# Mutating a minibinder against a PIN family toxin component

The target is a putative toxin-antitoxin system toxin component of the PIN family, from Aphanizomenonaceae.

Target sequence: MDELRFVVDTNILVSAVLIKSSIPDVAFKKARSLGIILFSDATFQELQEILNRSKFDKYISVSIRTQFLAKFKLESEETEIVKMIKECRDPKDDKFLEVAINGNATHIITGDKDLLELHPFQGVDIITATQFLEIFSV

Starting binder sequence: QRFAGMSKLELLEYFIERITELKDEELFERFRAKFVELMNKVYAGTATEEDFRAFDEELMEHIAAQ

Computed backbone of the complex, before any changes:
């Protein structure tokens, strides 16, 4: 019951970077303060690919996005994926379940309805950013 | 219905691309703030198609006036 371990959906992280003070931004920062953020090579590569898209260049500087990626990798725990998971309707989302199981996550924070429908998954709570903030608001 | 069928990433890319078409820095910052409010409704699950349409229409009016 001691350590909170979070998988945060790529879209939540992207929104946190692009939309300061949004629910995703507040939720990500709160999760970081309460416990350990987990990632895998696959989830980090997805985050990096999206944040490096040039259509964001005029909205938020490359420097800010690069700093976020570096800080995220430095401050989060990389999970080695040894147990594969095939549960989602969209197979691209299975990587979040894989991080959660292989990294002993307590929670997945996501807005993806296909992931949310799997709650609870093998003891992992799958909740929205809003639900997370309601549960852990203090 | 048009916006309600878009993923969150699609919404982010669509609206951010349009917001960056604004040449006036004060308008840009105003719409960035409005966009935070809109996306918070998305993440709370309370956003409606009218919310998206109203935001898009106001934004397009300013873009067209440039």
């Amino acid at each position: 019951m001691d350590e909170l371990r979070f998988v945060v959906d790529t879209n939540i992280l992207v929104s946190a970077v692009l939309i300061k003070s949004s629910i995703p931004d507040v939720a990500f920062k709160k999760a970081r303060s309460l416990g350990i953020i987990l990632f895998s090579d696959a989830t980090f590569q997805e985050l990096q690919e999206i944040l490096n898209r040039s259509k964001f260049d005029k909205y938020i500087s490359v420097s800010i996005r690069t700093q976020f990626l570096a800080k995220f990798k430095l401050e989060s725990e990389e999970t080695e994926i040894v147990k594969m998971i095939k549960e989602c309707r969209d197979p691209k989302d299975d990587k979040f379940l894989e991080v959660a199981i292989n990294g002993n996550a307590t929670h997945i924070i996501t807005g993806d309805k296909d992931l949310l429908e799997l709650h609870p998954f093998q003891g992992v709570d799958i909740i929205t950013a809003t639900q997370f903030l309601e549960i852990f608001s203090v | 219905q048009r916006f309600a069928g878009m993923s969150k990433l699609e919404l982010l890319e669509y609206f951010i691309e349009r917001i960056t078409e604004l040449k006036d820095e004060e308008l840009f910052e105003r719409f960035r703030a409005k966009f935070v409010e809109l996306m918070n409704k998305v993440y709370a699950g309370t956003a409606t198609e009218e919310d998206f349409r109203a935001f898009d229409e106001e934004l397009m009016e300013h873009i067209a006036a440039q």

Every structure and binding outcome described here is a computational prediction, not a measurement.

## The first helix and the face of the second

The double mutation L9F/L12A, in the binder's first helix, makes predicted binding far weaker. L9 originally rests against target I50, and the larger F9 also reaches target N11 and V14. Binder L12 lies against target I19, which the short A12 only grazes. Several contacts elsewhere also disappear, including that between binder E13 and target K55. Either mutation could contribute, and the starting design remains the incumbent, the best design so far and the parent of the next mutant.

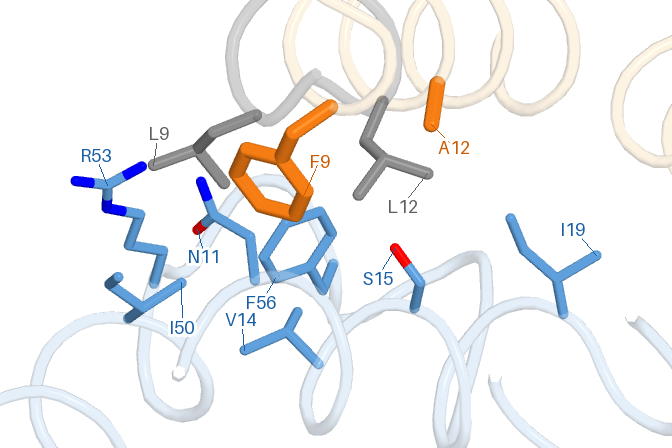
L9F and L12A near target N11, V14, I19 and I50, with old side chains gray, new ones orange and target residues blue. Here and below, any dashes link polar atoms that lie close in one sampled model; the description keeps to bonds found in a majority of the models.

The next mutant carries F28S and Y43V in the second helix, and its modelled binding is far weaker than the incumbent's. Serine gives up the contact that F28 makes with target Y59. Valine still meets target I23 and P24, but loses the tyrosine's packing against I12 and S15, its hydrogen bond to S15 and its backbone hydrogen bond to T130. Removing aromatic rings from separate patches probably leaves both underfilled.

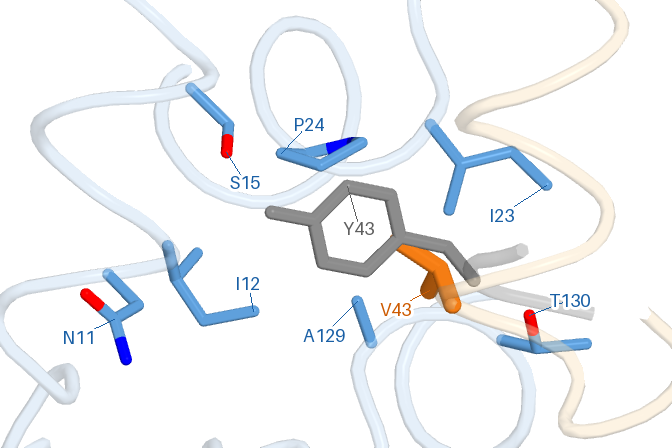
Y43V beside target I12, S15, I23, P24 and T130.

The single mutant L9F is one to drop, as it is predicted to bind worse. The ring again adds target N11 and V14 to the contact with I50, and binder L12 gains target L18, while binder Y43 loses target I12. Touching more surface need not mean fitting it better. The penalty is smaller than for L9F/L12A, suggesting that L12A adds a cost of its own in that pair.

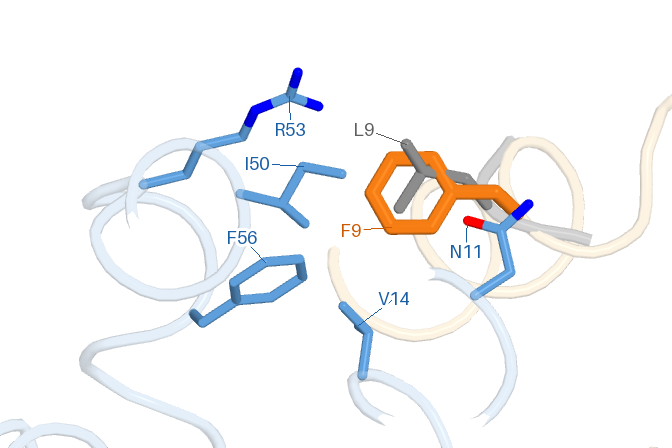
L9F among target N11, V14, I50, R53 and F56.

Together, L12F and I19R in the first helix make computed binding far weaker. In the incumbent, binder L12 meets target I19, and binder I19 meets target Y59. The mutant cannot be placed reliably on the target, so its contacts are unknown. A bulky ring or a new charge could each disturb this nonpolar packing.

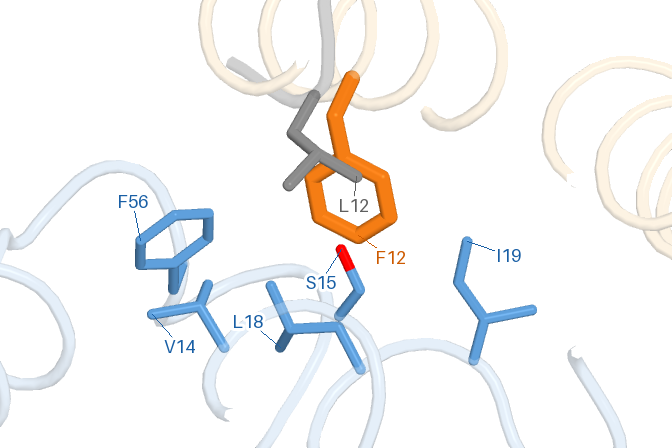
L12F near target V14, S15, L18, I19 and F56.

For the I16L/A44G mutant, expected binding is weaker than that of the incumbent. Binder I16 sits among target L18, F56 and Y59; leucine, the same size but differently branched, loses F56. Binder I19 also parts from target Y59. Position 44, in the second helix, only brushes target T130 with either residue. The loss may reflect poorer shape matching at 16, glycine's tendency to loosen a helix, or both.

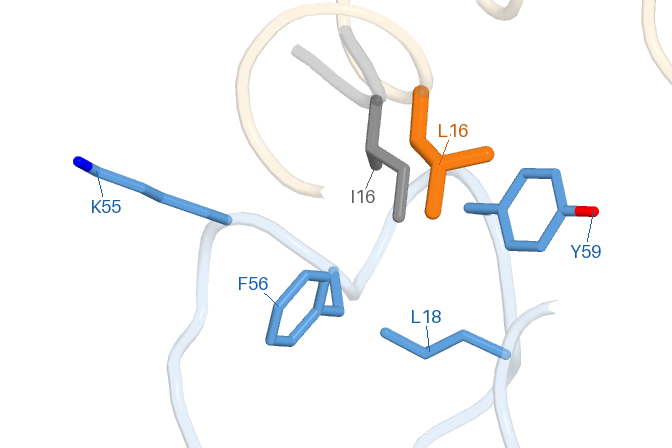
I16L beside target L18, K55, F56 and Y59.

The E13V/I16P mutant is discarded, with far worse predicted binding. Binder E13 forms salt bridges with target R53 and K55, which valine cannot make, although it does touch target I50 and R53. P16 keeps target F56 and Y59 and gains a backbone hydrogen bond to Y59, but loses L18. New contacts from binder K8 and L9 do not compensate. Lost charge pairing and proline's distortion of the first helix are both plausible causes.

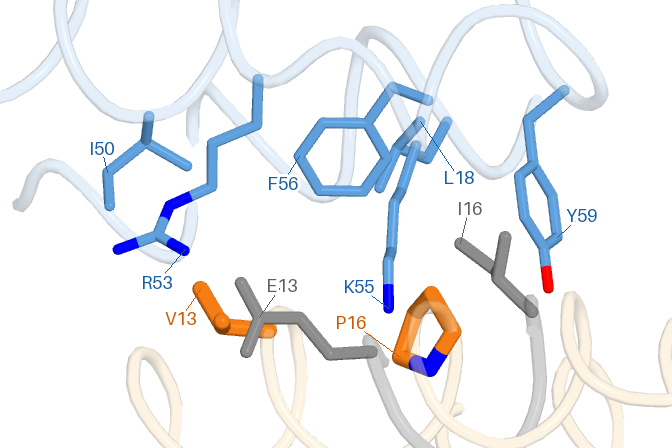
E13V and I16P facing target L18, I50, R53, K55, F56 and Y59.

## Around target Y59 and the neighboring patches

Combining I19Q with V36H makes predicted binding essentially no different. Binder Q19 scarcely reaches target Y59, against which the isoleucine rests. On the second helix, H36 keeps the valine's contact with target I19, loses S22 and forms a hydrogen bond to Y59. Binder R32 gains a hydrogen bond to the Y59 backbone, while some packing by binder I16, T20 and N40 disappears. Polar gains may offset packing losses, and neither mutation is retained.

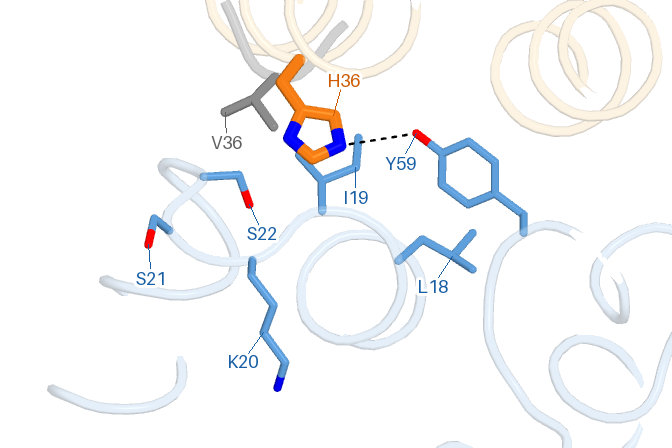
V36H near target I19, K20, S21, S22 and Y59.

With E13K and I16W, computed binding is far weaker than the incumbent's. No dependable bound arrangement emerges, so any explanation rests on the old contacts. Lysine brings a positive charge to where E13 pairs with the positive target residues R53 and K55. Tryptophan may also be too large for the space that I16 occupies among target L18, F56 and Y59.

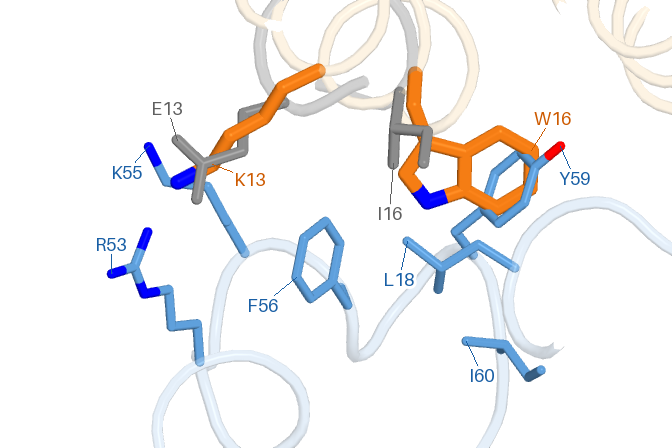
E13K and I16W, laid onto the earlier design's pose, near target L18, R53, K55, F56 and Y59.

The L9A/F28P mutant is set aside, since it is expected to bind far worse. Its position on the target is uncertain. Alanine removes most of the side chain that meets target I50, while proline replaces the ring that meets target Y59 and may disturb the second helix. Their separate effects cannot be resolved.

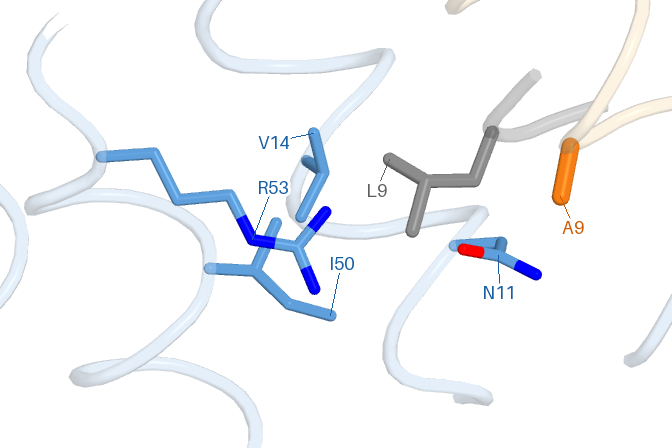
L9A beside target N11, V14, I50 and R53.

The pair T20V/R32K makes predicted binding stronger. Position 20, in the first helix, contacts target K58 and Y59 before and after, and position 32, in the second, stays against Y59. Valine replaces threonine's hydroxyl with a methyl group, which may better suit the tyrosine ring and the hydrocarbon stem of K58; lysine preserves arginine's charge. Elsewhere, binder Y43 trades target I12 for S22, and binder M39 loses target I19. The contacts do not clearly explain the gain or assign it to either mutation. Both pass into the new incumbent.

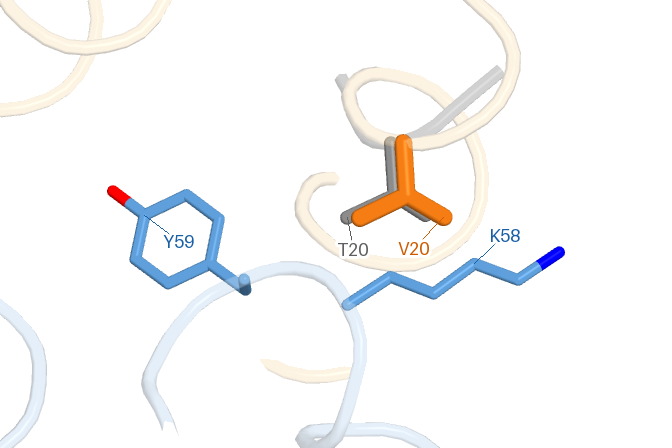
T20V beside target K58 and Y59.

Next comes the K32M/V36I mutant, whose modelled binding is far weaker than that of the new incumbent. Beforehand, K32 lies against target Y59 and V36 against target I19; afterward, no bound geometry can be trusted. Methionine removes a charge and isoleucine adds a little bulk, but why such modest changes cost so much is unclear.

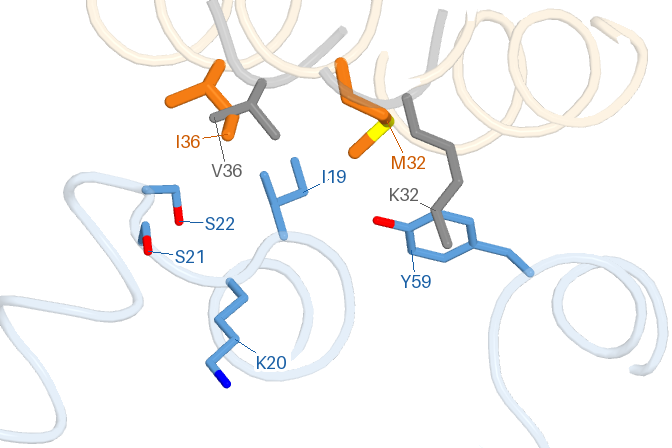
K32M and V36I near target I19, K20, S21, S22 and Y59.

The K23E mutant brings neither gain nor loss in predicted binding. This binder loop position has no persistent contact with the target as lysine or glutamate, which probably explains its tolerance of a charge reversal. The incumbent keeps K23.

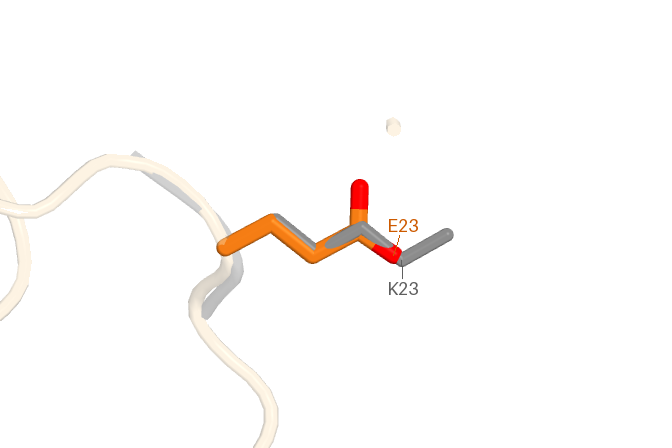
K23E, with no target residue close enough to be drawn.

## The surfaces at target I50 and I19

L9F, now added to the design carrying T20V and R32K, makes expected binding weaker. As before, leucine meets target I50 and phenylalanine extends to N11 and V14 as well. Binder L12 also picks up target S15. The same outcome on two backgrounds suggests that leucine's shape suits this site better than a rigid ring, although the contacts alone do not reveal why.

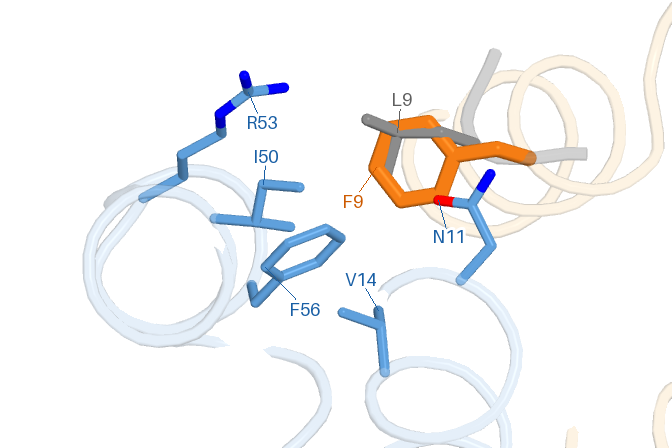
L9F near target N11, V14, I50, R53 and F56.

For the F35L mutant, predicted binding is stronger than the incumbent's. Both side chains reach from the second helix to target I19, but their neighbors respond to the exchange: binder M39 regains target I19, binder V36 meets target S22 and binder L12 meets target S15, while binder Y43 releases S22. The smaller leucine may let the surrounding side chains settle more closely around the target loop. As the only mutation, F35L earns the credit and is carried forward.

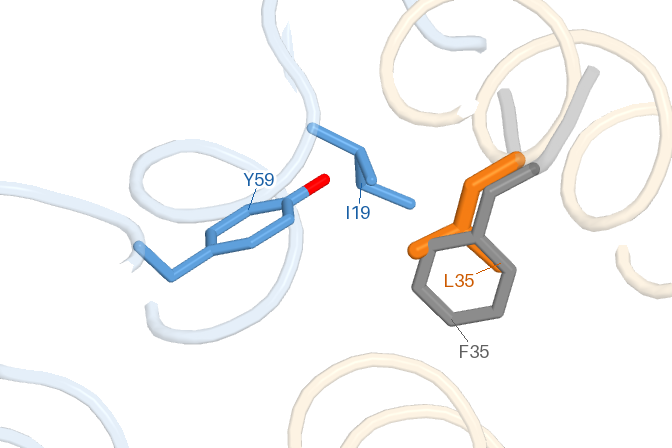
F35L beside target I19 and Y59.

The V36M mutant is dropped, because it is computed to bind worse. Valine fits against target I19 and S22, whereas methionine keeps I19 but exchanges S22 for S21. A long, flexible side chain may match this loop less well than a compact one, even though both are nonpolar.

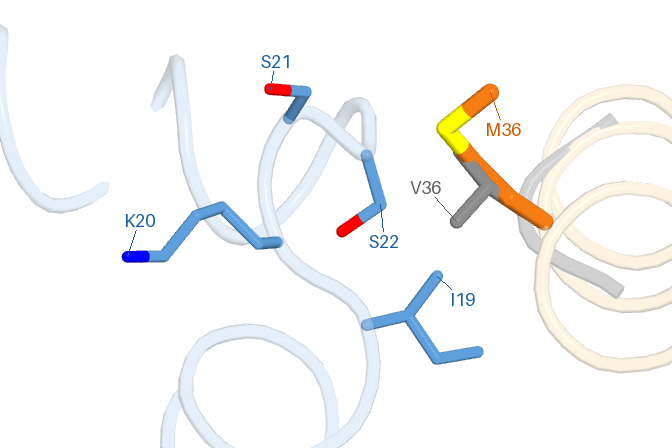
V36M alongside target I19, K20, S21 and S22.

## The end of the second helix

Y43D makes predicted binding far weaker. The incumbent's tyrosine lies across target S15, I23 and P24, with a hydrogen bond to S15 and a backbone hydrogen bond to T130. Aspartate retains only P24, and binder V36 and N40 both lose target S22. New contacts, including a hydrogen bond from binder K8 to target S15, do not make up the difference. This single mutation suggests that the site favors a large ring with a polar tip, consistent with the earlier mutant containing Y43V.

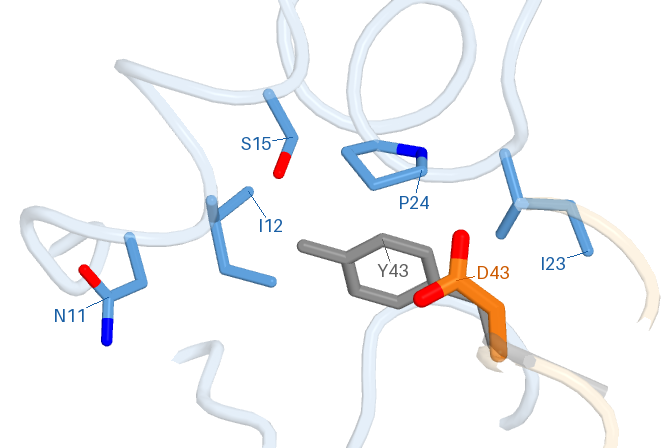
Y43D among target N11, I12, S15, I23 and P24.

In the A44R/H62T mutant, modelled binding is stronger than in the incumbent. A44 only skims target I23 and T130, whereas arginine settles against I23, plausibly through the hydrocarbon part of its long side chain. Position 62, in the third helix, makes no lasting target contact as either residue. The added packing is the visible change, but an indirect effect of H62T cannot be excluded. Both mutations join the incumbent.

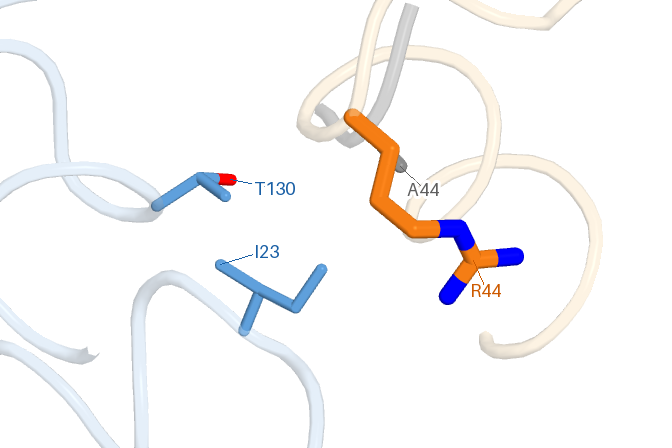
A44R beside target I23 and T130.

## The first helix at target R53, K55 and F56

The E13Y/I16Y mutant is rejected, with far worse expected binding. It has no reliable placement from which to read new contacts. Tyrosine at 13 cannot reproduce the salt bridges to target R53 and K55, and tyrosine at 16 may crowd the space among target L18, F56 and Y59, as suspected for tryptophan.

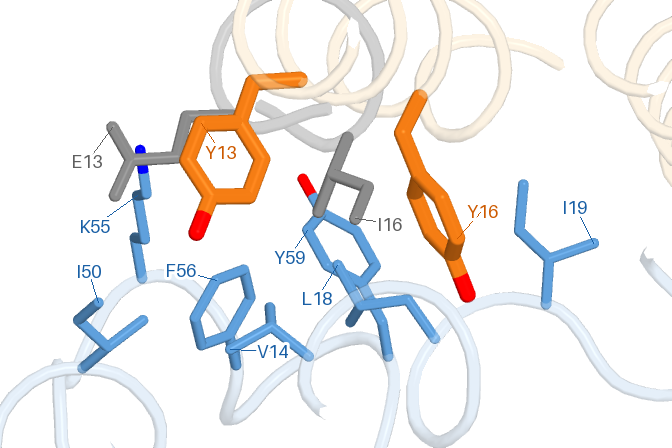
E13Y and I16Y near target V14, L18, K55, F56 and Y59.

L9A with E13Y makes predicted binding far weaker. A9 loses target I50 and only glances off N11. Y13 finds nonpolar contacts with target V14, L18 and F56 but gives up the salt bridges, and binder Y43 no longer packs against target S15. The ring's new contacts apparently cannot repay the combined loss of charge pairing and leucine packing, and the incumbent stands.

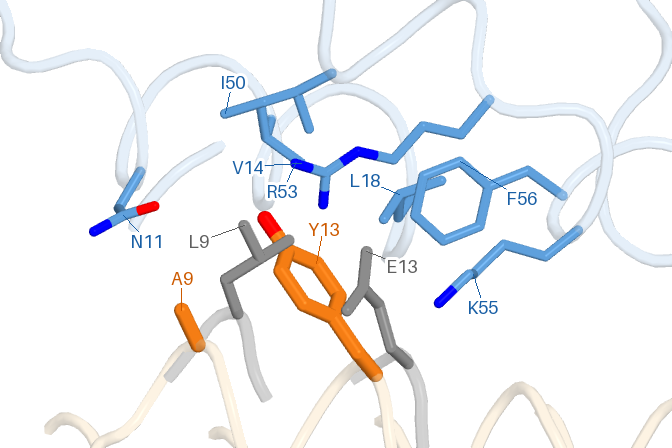
L9A and E13Y among target N11, V14, L18, I50, R53, K55 and F56.

## The interface as a whole

The best design carries T20V, R32K, F35L, A44R and H62T. It is predicted to bind far better than the starting design, and its interface is modelled with confidence.

Final binder sequence: QRFAGMSKLELLEYFIERIVELKDEELFERFKAKLVELMNKVYRGTATEEDFRAFDEELMETIAAQ

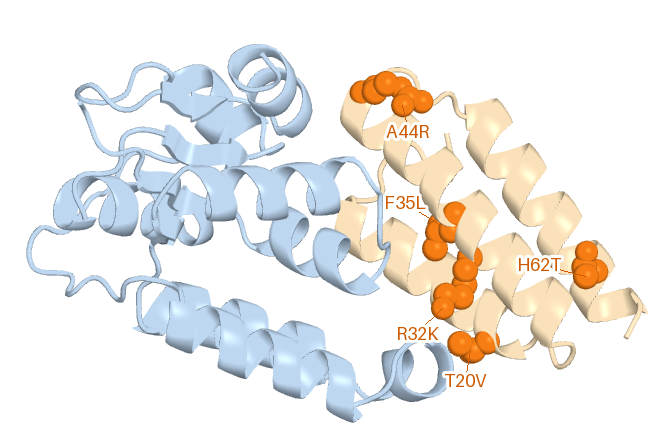
The whole final complex, with the target pale blue, the binder pale orange and side chains that differ from the start shown as orange spheres.

Along the binder's first helix, the predictions favor medium-sized aliphatic side chains beside acidic ones. L9 fits target I50, L12 meets target S15 and I19, and I16 lies among target L18, F56 and Y59. Binder E13 pairs with target R53 and K55, and in the final design binder E17 also forms a salt bridge with K55. Every mutant lacking E13 fares far worse, though each has a second mutation.

Target Y59 is surrounded by binder I16, I19, V20, F28 and K32, with V20 and K32 favored as a pair. At the target loop containing I19, the predictions prefer binder leucine to phenylalanine at 35 and valine to methionine at 36. Farther along, binder N40 hydrogen bonds to the backbone of target I23, and binder R44, favored together with T62, rests against that same residue. Binder Y43 supplies both aromatic bulk against target S15, I23 and P24 and hydrogen bonding to S15, T130 and the N11 backbone.

The predictions argue against phenylalanine at 9 and aspartate at 43. Less directly, through paired mutations, they discourage alanine at 9 or 12, loss of the negative charge at 13, large rings at 12 or 16, and proline in the contacting helices. What they favor is closely fitted nonpolar packing, an acid facing the target's basic patch, and a tyrosine anchoring the end of the second helix.